User: The target is WhiE I from Streptomyces, and the binder is a nanobody. Residues are numbered straight along each chain as shown.

Target: MQRYAITFRVRPGTEEAVKELLMSYRPPKLHAADGTRLLGGSVFMKDGQIVRMIEIDGTLDGLIEHLSQDASIQEVERRLDEYLVEEDRRAADTPDGARAFFRRALMEHVTTRRAPDRAAAADGASS

Starting nanobody, the first template: QVQLQESGGGLVQAGGSLRLSCAASGNTDELYAMGWYRQAPGKEREFVAAIQWDGDTLYADSVKGRFTISRDNAKNTVYLQMNSLKPEDTAVYYCASLQRRYWGQGTQVTVSS

The predicted pose of the binder on its target:
């Protein structure tokens, strides 16, 4: 399981419209062409800064290609451009522009911590 | 094609409550995200509340803590529970898909002092 996140900023005063947009789009298809699986994700916002976290089983390149080709993701990104600050806007409204945006917005992964399996902990307590 | 039908509007005194319903029919693929908007005379239509298929919600600041959106996916119905109503809540309330592709005809809510 791999986790990736992107971040970008929207203009002040557009936050409610952006939340509505990001909540409203149809989720991307869960299976990429190269076999990468999308396992889940979340979107967060603070002071106009957005973080989108995505969990996968597969490759980063498979994820990026899958999202850049997904019709729902393309539509929401096209509409989002009207709200983004200048430096975060896509260079072109095409799959190439979407791939470039994703790579530019990609956050460095620092660490992941997970809770132990609850069933395994219960078994250990009973032995 | 999706059809949306609002109900539950009416006249209520300030401080009172109403529950709006939105029954949806047709292509259920368009129902993954639904919302309520309102429009008072002479004003632009404004966002009120939204709900996603798996239960995430969003509220306009003006209604937080007073309004609750919910859905019954088995009935393809979305609800807006409106409590502590104020005269400024007076408007025509519209149910919509959150891509704003489909709209209901609206239901009047009038809050008197």
């Amino acid at each position: 399981m791999q986790r990736y996140a992107i971040t970008f900023r929207v203009r002040p005063g557009t936050e409610e419209a952006v939340k509505e947009l990001l909540m409203s789009y149809r989720p991307p298809k869960l299976h990429a062409a190269d076999g990468t699986r999308l396992l889940g994700g979340s979107v967060f916002m603070k002071d106009g800064q957005i973080v989108r976290m995505i969990e996968i089983d597969g490759t980063l390149d498979g994820l990026i290609e899958h999202l850049s080709q997904d019709a729902s993701i393309q539509e929401v990104e096209r509409r989002l451009d009207e709200y983004l600050v200048e430096e975060d806007r896509r260079a072109a409204d095409t799959p190439d522009g979407a791939r470039a945006f994703f790579r530019r917005a990609l956050m460095e992964h620092v660490t992941t911590r997970r809770a132990p399996d609850r069933a395994a902990a219960a078994d250990g307590a009973s032995s | 094609q999706v059809q949306l039908q609002e109900s539950g509007g009416g006249l209520v005194q300030a401080g009172g409550s109403l529950r709006l319903s939105c029954a949806a029919s047709g292509n259920t693929d368009e129902l993954y995200a639904m919302g309520w908007y309102r429009q008072a005379p002479g004003k632009e239509r404004e966002f009120v509340a939204a709900i996603q298929w798996d239960g995430d919600t969003l509220y306009a600041d003006s209604v937080k803590g007073r309004f609750t959106i919910s859905r019954d996916n088995a009935k393809n119905t979305v609800y807006l529970q409106m409590n502590s109503l104020k005269p400024e809540d007076t408007a025509v309330y519209y149910c919509a898909s959150l891509q704003r592709r489909y709209w209901g005809q609206g239901t009047q809510v009038t809050v008197s002092s």

Reply: Everything discussed here, structures and outcomes alike, is computed by a structure prediction model; no experiment has checked it.

User: Take the first mutant: L to Y at position 58. What does L58 do in the template?

Reply: L58 sits in CDR2 and packs against K19, E20 and M23 on a helix of the target. The mutant is predicted to bind much worse, so the template stays. The model can't place this mutant reliably, so its new contacts can't be read. A likely reason is size and polarity: Y is bulkier than L and carries a hydroxyl, in a spot where a compact, greasy side chain had been resting on M23.

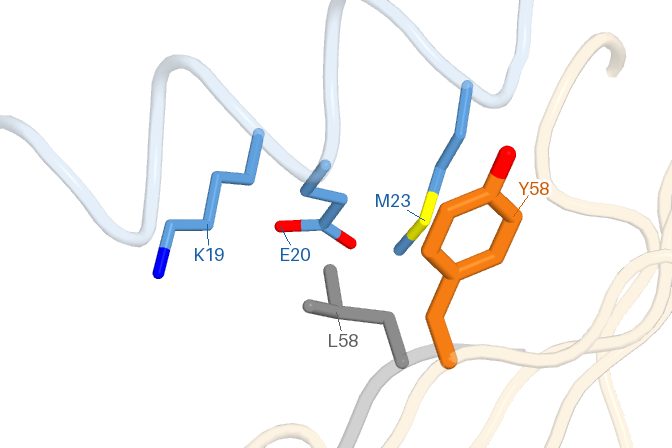
The change from L to Y at position 58 beside the target's K19, E20 and M23, with the old side chain gray, the new one orange and the target's residues blue. Only one of the repeated predictions is pictured each time, with dashes for its possible hydrogen bonds; the text goes by what most predictions agree on, which may be fewer bonds.

User: Next, I to Y at position 51, also in CDR2. Is I51 a major contact?

Reply: No, it only grazes the target's M23. Even so, the change is predicted to be severely damaging, and the template is kept. Again there is no dependable pose to inspect. Since I51 has so little contact to lose, the harm may come from fitting a large aromatic ring into a place that held a smaller side chain.

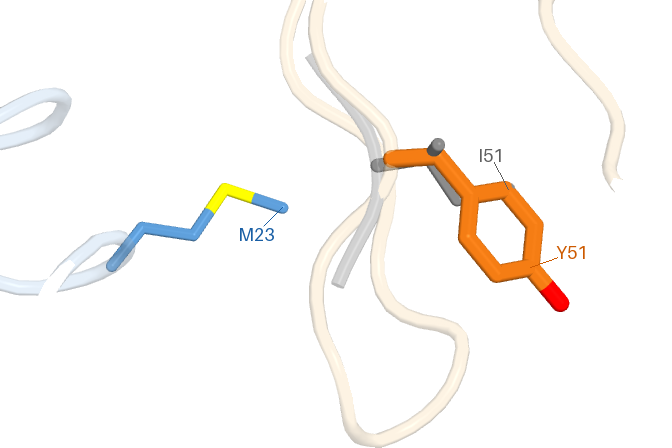
The change from I to Y at position 51, laid onto the template's pose near the target's M23.

User: Now two changes together: I to P at position 51 and Q to P at position 99. What do the old residues touch?

Reply: I51 grazes M23, as before. Q99, in CDR3, makes only slight contact with the target's S24, Y25 and R79. Predicted binding is greatly reduced, and the template doesn't change. The mutant's contacts are too uncertain to describe. P stiffens a backbone and has no backbone NH to offer, so either loop may have been disturbed; the pair can't tell us which.

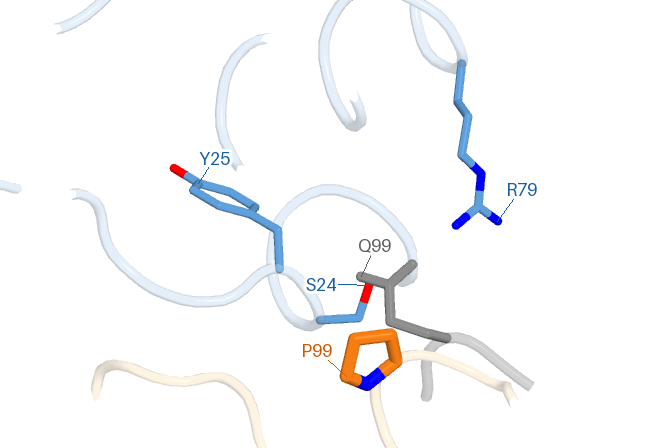
The change from Q to P at position 99, laid onto the template's pose near the target's S24, Y25 and R79.

User: Another pair: D to Y at position 29 in CDR1, and D to N at position 56 in CDR2. What is there to begin with?

Reply: Very little. D29 lightly touches the target's R26, and D56 lightly touches M23. The mutant is predicted to bind better and becomes the new template. Y29 now packs against R26, while N56 still makes only slight contact with M23. Elsewhere, L98 gains packing on M23 and L58 loses its packing on E20. An aromatic ring can lie well against R, which may help, but the two changes were never separated, so neither earns the credit.

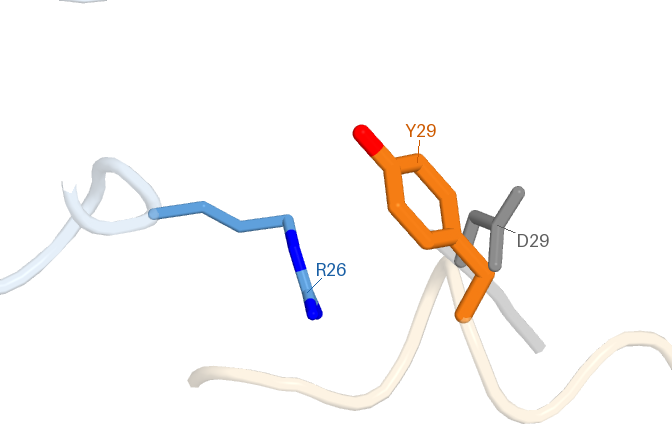
The change from D to Y at position 29 beside the target's R26.

User: On that template, Y to S at position 32 in CDR1. What does Y32 contribute?

Reply: Y32 packs on R26 and P27, in the loop that follows the target's helix. The mutant is predicted to bind worse, and the template stands. S32 hardly reaches either residue. Q99 does gain packing on S24, but the binder's R100 now lies near the target's R79, a pairing of like charges. The simplest inference is that S is too small to replace the broad aromatic surface of Y.

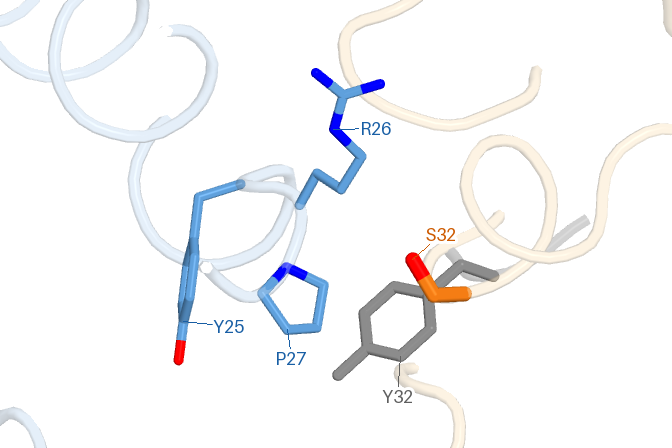
The change from Y to S at position 32 beside the target's Y25, R26 and P27.

User: Then I to M at position 51 with Q to Y at position 99. What is at stake?

Reply: I51 still only grazes M23, but in this template the side chain of Q99 hydrogen-bonds to the backbone of the target's S24. Predicted binding is essentially unchanged, so the pair is tolerated but not carried forward. M51 touches M23 as lightly as I51 did. Y99 turns to a different partner, packing on E75 and hydrogen-bonding to it. Meanwhile L98 loses its packing on M23, R100 loses its salt bridge with E20, and R101 comes near the like-charged R79. Gains and losses may roughly cancel.

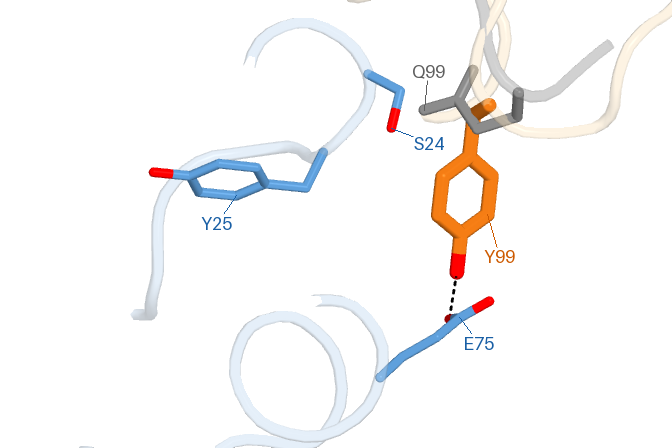
The change from Q to Y at position 99 beside the target's S24, Y25 and E75.

User: Back to position 58, this time L to E. There is a K nearby on the target, isn't there?

Reply: Yes, L58 packs on K19 and M23, so an acid might seem to have a partner. The prediction disagrees: this change is strongly damaging, and the template remains. No trustworthy pose shows where E58 goes. Probably the charge is the trouble, since E is a poor substitute for a greasy side chain against M23, and the target's own acid E20 is close by.

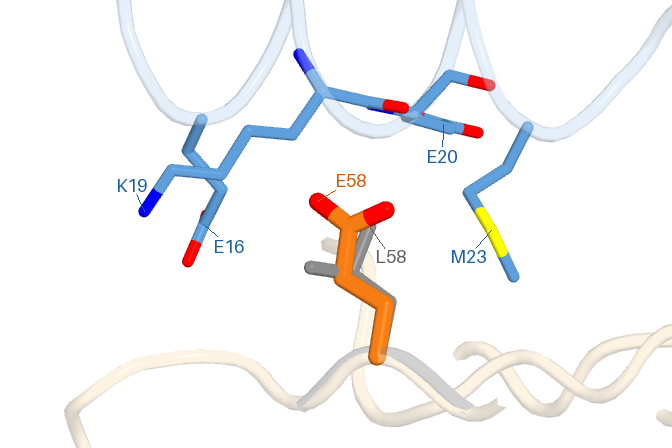
The change from L to E at position 58, laid onto the template's pose near the target's E16, K19, E20 and M23.

User: Next, Y to W at position 29 with Q to K at position 52. What do Y29 and Q52 do?

Reply: Y29 packs on R26. Q52, in CDR2, packs on M23, and its side chain hydrogen-bonds to that residue's backbone. Together the changes are predicted to bind worse, and the template holds. W29 still packs on R26 and K52 still packs on M23, but the hydrogen bond at position 52 is gone. That loss is a plausible cause, though this pair alone can't rule out a cost from W29.

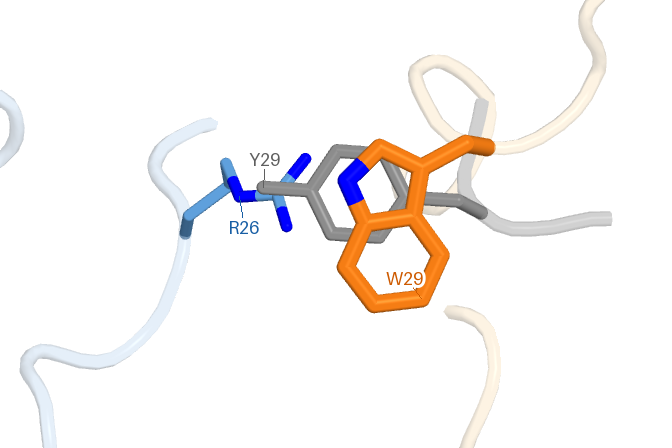
The change from Y to W at position 29 beside the target's R26.

User: What about Q to W at position 52 by itself?

Reply: The same two contacts are at risk: packing on M23 and the hydrogen bond to its backbone. Predicted binding is much reduced, so the template is retained. The pose is too unsure to show new contacts. W is far larger than Q and can't offer the same amide group, so both crowding and the lost hydrogen bond are reasonable suspects.

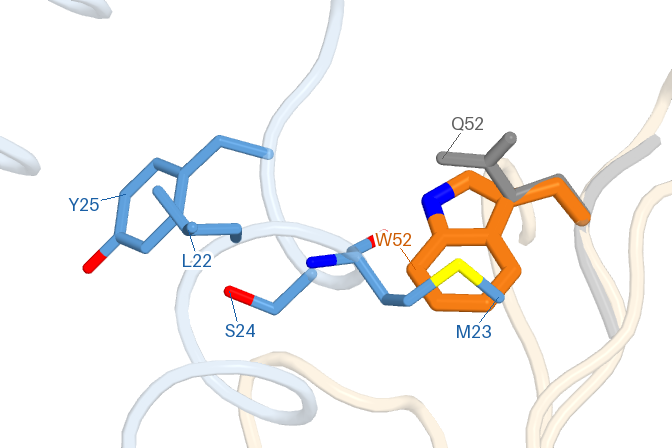
The change from Q to W at position 52, laid onto the template's pose near the target's L22, M23, S24 and Y25.

User: Now a single change in CDR3: Q to R at position 99.

Reply: Here Q99 has its side-chain hydrogen bond to the backbone of S24. The change is predicted to be advantageous, and the mutant becomes the template. R99 gives up that hydrogen bond and packs on S24 instead. These contacts don't obviously explain the gain, as one interaction is simply exchanged for another. Because this change was made alone, though, the predicted improvement does belong to it.

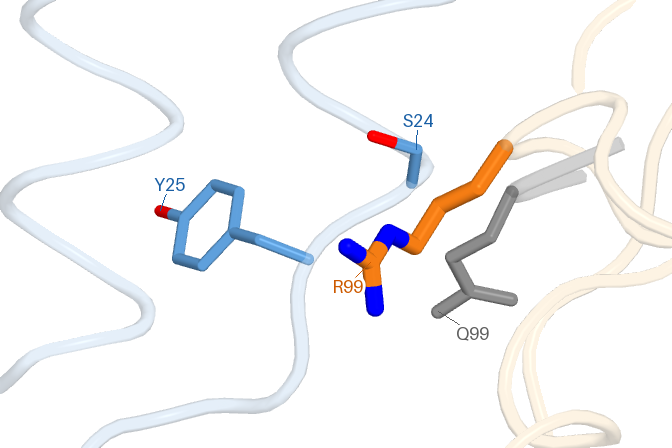
The change from Q to R at position 99 beside the target's S24 and Y25.

User: With R99 in place, consider Y to F at position 29 and Y to Q at position 32.

Reply: Y29 packs on R26, and Y32 packs on Y25, R26 and P27. The mutant is predicted to bind much worse, leaving the template as it was. Its contacts can't be read with any confidence. F keeps the aromatic ring and Q does not, so the loss at position 32 is the likelier culprit, in line with the S mutant there. The pair doesn't prove it.

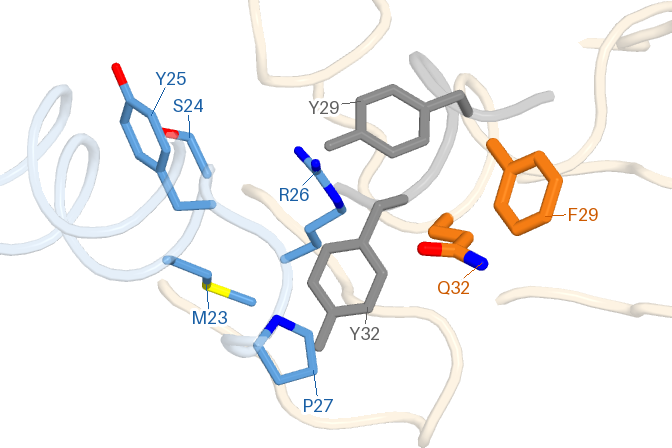
The changes from Y to F at position 29 and Y to Q at position 32 near the target's M23, S24, Y25, R26 and P27.

User: Could we see Q to K at position 52 without a second change?

Reply: This one isolates it. Q52 again packs on M23 and hydrogen-bonds to its backbone. The mutant is predicted to bind worse, and the template stays. K52 keeps the packing but loses the hydrogen bond, even as the backbone of R99 gains one to the target's R79. The likely lesson is that Q's neutral amide suits this spot better than a charged amine.

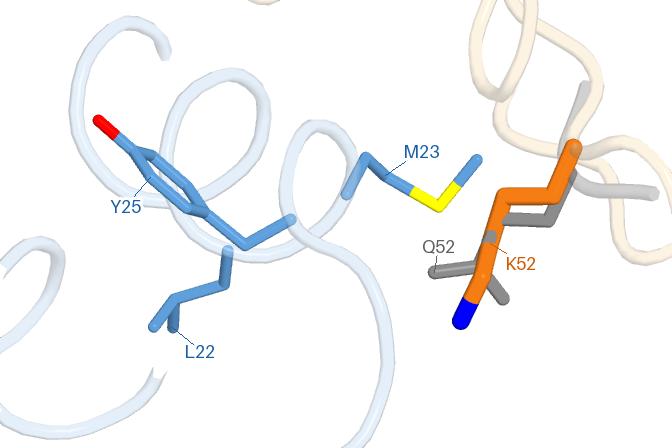
The change from Q to K at position 52 beside the target's L22, M23 and Y25.

User: Next, Y to R at position 32 together with R to K at position 99.

Reply: Y32 packs on Y25, R26 and P27, and R99 packs on S24. Predicted binding falls sharply, and the template is unchanged. The model offers no reliable placement for either new side chain. R32 would bring positive charge towards the target's R26 and remove an aromatic ring, which probably hurts. K99 keeps the charge of R99, but its own effect remains unknown.

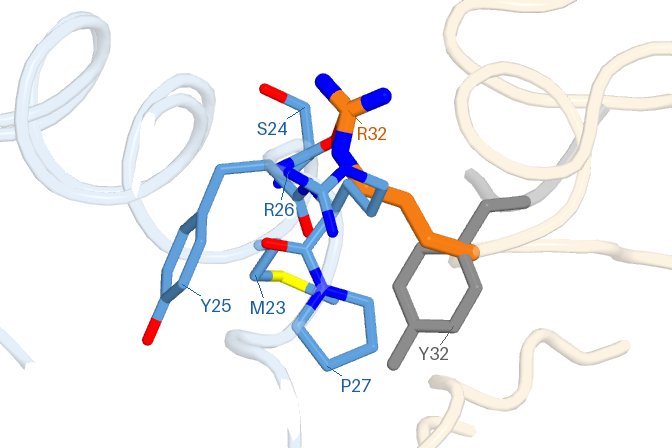
The change from Y to R at position 32 near the target's M23, S24, Y25, R26 and P27.

User: Then Y to G at position 29 and L to M at position 58. M is greasy too, so what happens?

Reply: Y29 packs on R26, and L58 on K19 and M23. The pair is predicted to be highly damaging, so the template isn't replaced. This time there are contacts to read: the backbone of G29 hydrogen-bonds to R26, and M58 packs on K19, E20 and M23. F47, a framework residue, loses its packing on E20. G has no side chain to cover R26, but the contacts don't account for so large a drop.

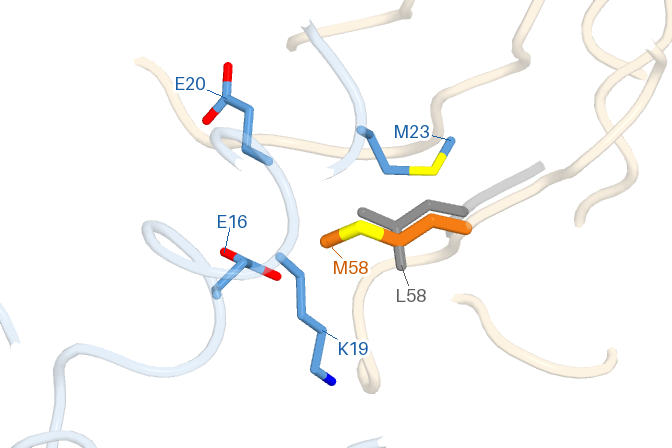
The change from L to M at position 58 beside the target's E16, K19, E20 and M23.

User: Another pair: L to H at position 58 and L to I at position 98.

Reply: L58 packs on K19 and M23, while L98, in CDR3, packs on S24. The mutant is predicted to bind far less well, and the template stays put. Its pose is too uncertain for a contact list. H is more polar than L, which fits poorly with the greasy contact at position 58. L to I is a subtler change of shape, and its share can't be separated.

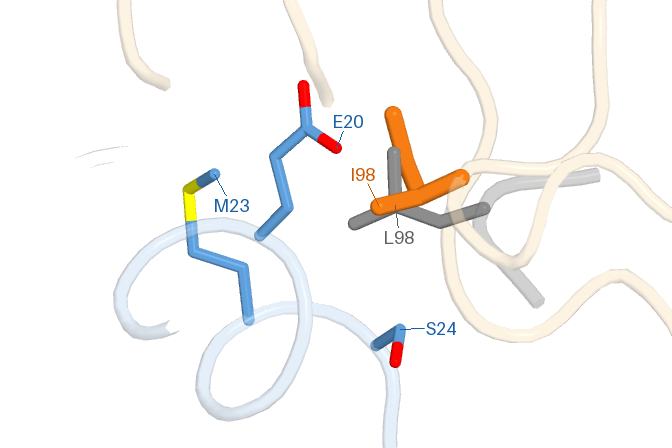
The change from L to I at position 98 near the target's E20, M23 and S24.

User: And Y to D at position 29 with D to E at position 54? That puts back the starting residue at 29.

Reply: It does, but in a changed background. Y29 packs on R26, while D54, in CDR2, has no steady contact with the target. The mutant is predicted to bind better and becomes the template. D29 now forms a salt bridge with R26, and E54 still has no steady contact. Opposite charges offer a natural explanation, but a contribution from E54 can't be excluded.

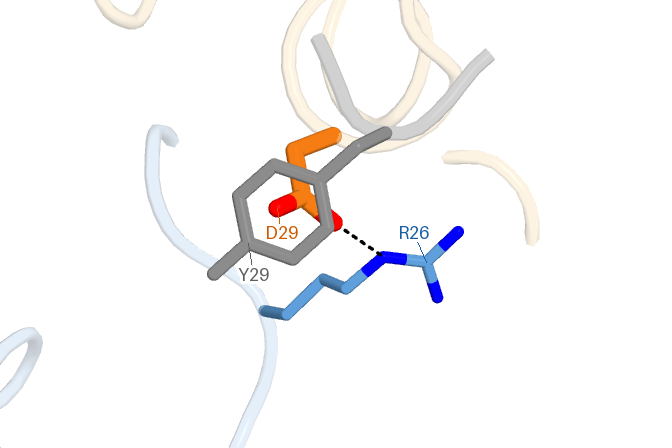
The change from Y to D at position 29 beside the target's R26.

User: So which design is best overall, and how does it differ from the start?

Reply: That last mutant is the best, and it is predicted to bind much better than the starting nanobody. It differs at three positions: E54, N56 and R99. Position 29 is D again, now paired with R26. The model is only moderately confident in this interface.

Final nanobody: QVQLQESGGGLVQAGGSLRLSCAASGNTDELYAMGWYRQAPGKEREFVAAIQWEGNTLYADSVKGRFTISRDNAKNTVYLQMNSLKPEDTAVYYCASLRRRYWGQGTQVTVSS

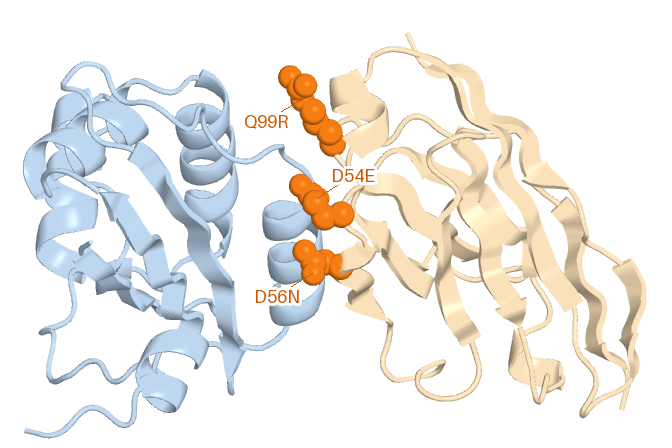
The whole final complex, with the target pale blue, the binder pale orange and the side chains that differ from the start shown as orange spheres.

User: What, then, does this target want from a binder?

Reply: The predictions favor a greasy patch over M23, ringed by well-placed polar and charged groups. At position 58, keep L: Y and E are each strongly damaging alone, and H and M appear only in failing pairs. At 52, keep Q, which packs on M23 and hydrogen-bonds to its backbone; K is worse and W much worse.

At 32, an aromatic Y suits Y25, R26 and P27. S is worse alone, and the pairs containing Q or R do badly. At 29, facing R26, both D and Y occur in improved designs, each alongside another change, so the choice remains open; W, F and G appear only in losing pairs.

At 99, R is the one gain isolated to a single change, though its contacts don't explain why. Near the target's acid E20, the final design uses Y37 for a hydrogen bond and R101 for a salt bridge, while F47 packs on E20 and E16. L98 and A33 rest on S24, and A50 on M23.

What to avoid: a bulky Y at position 51, acid at position 58, and loss of the aromatic ring at position 32. P at 51 and 99 together also looks unwise, though which one does the harm is unknown.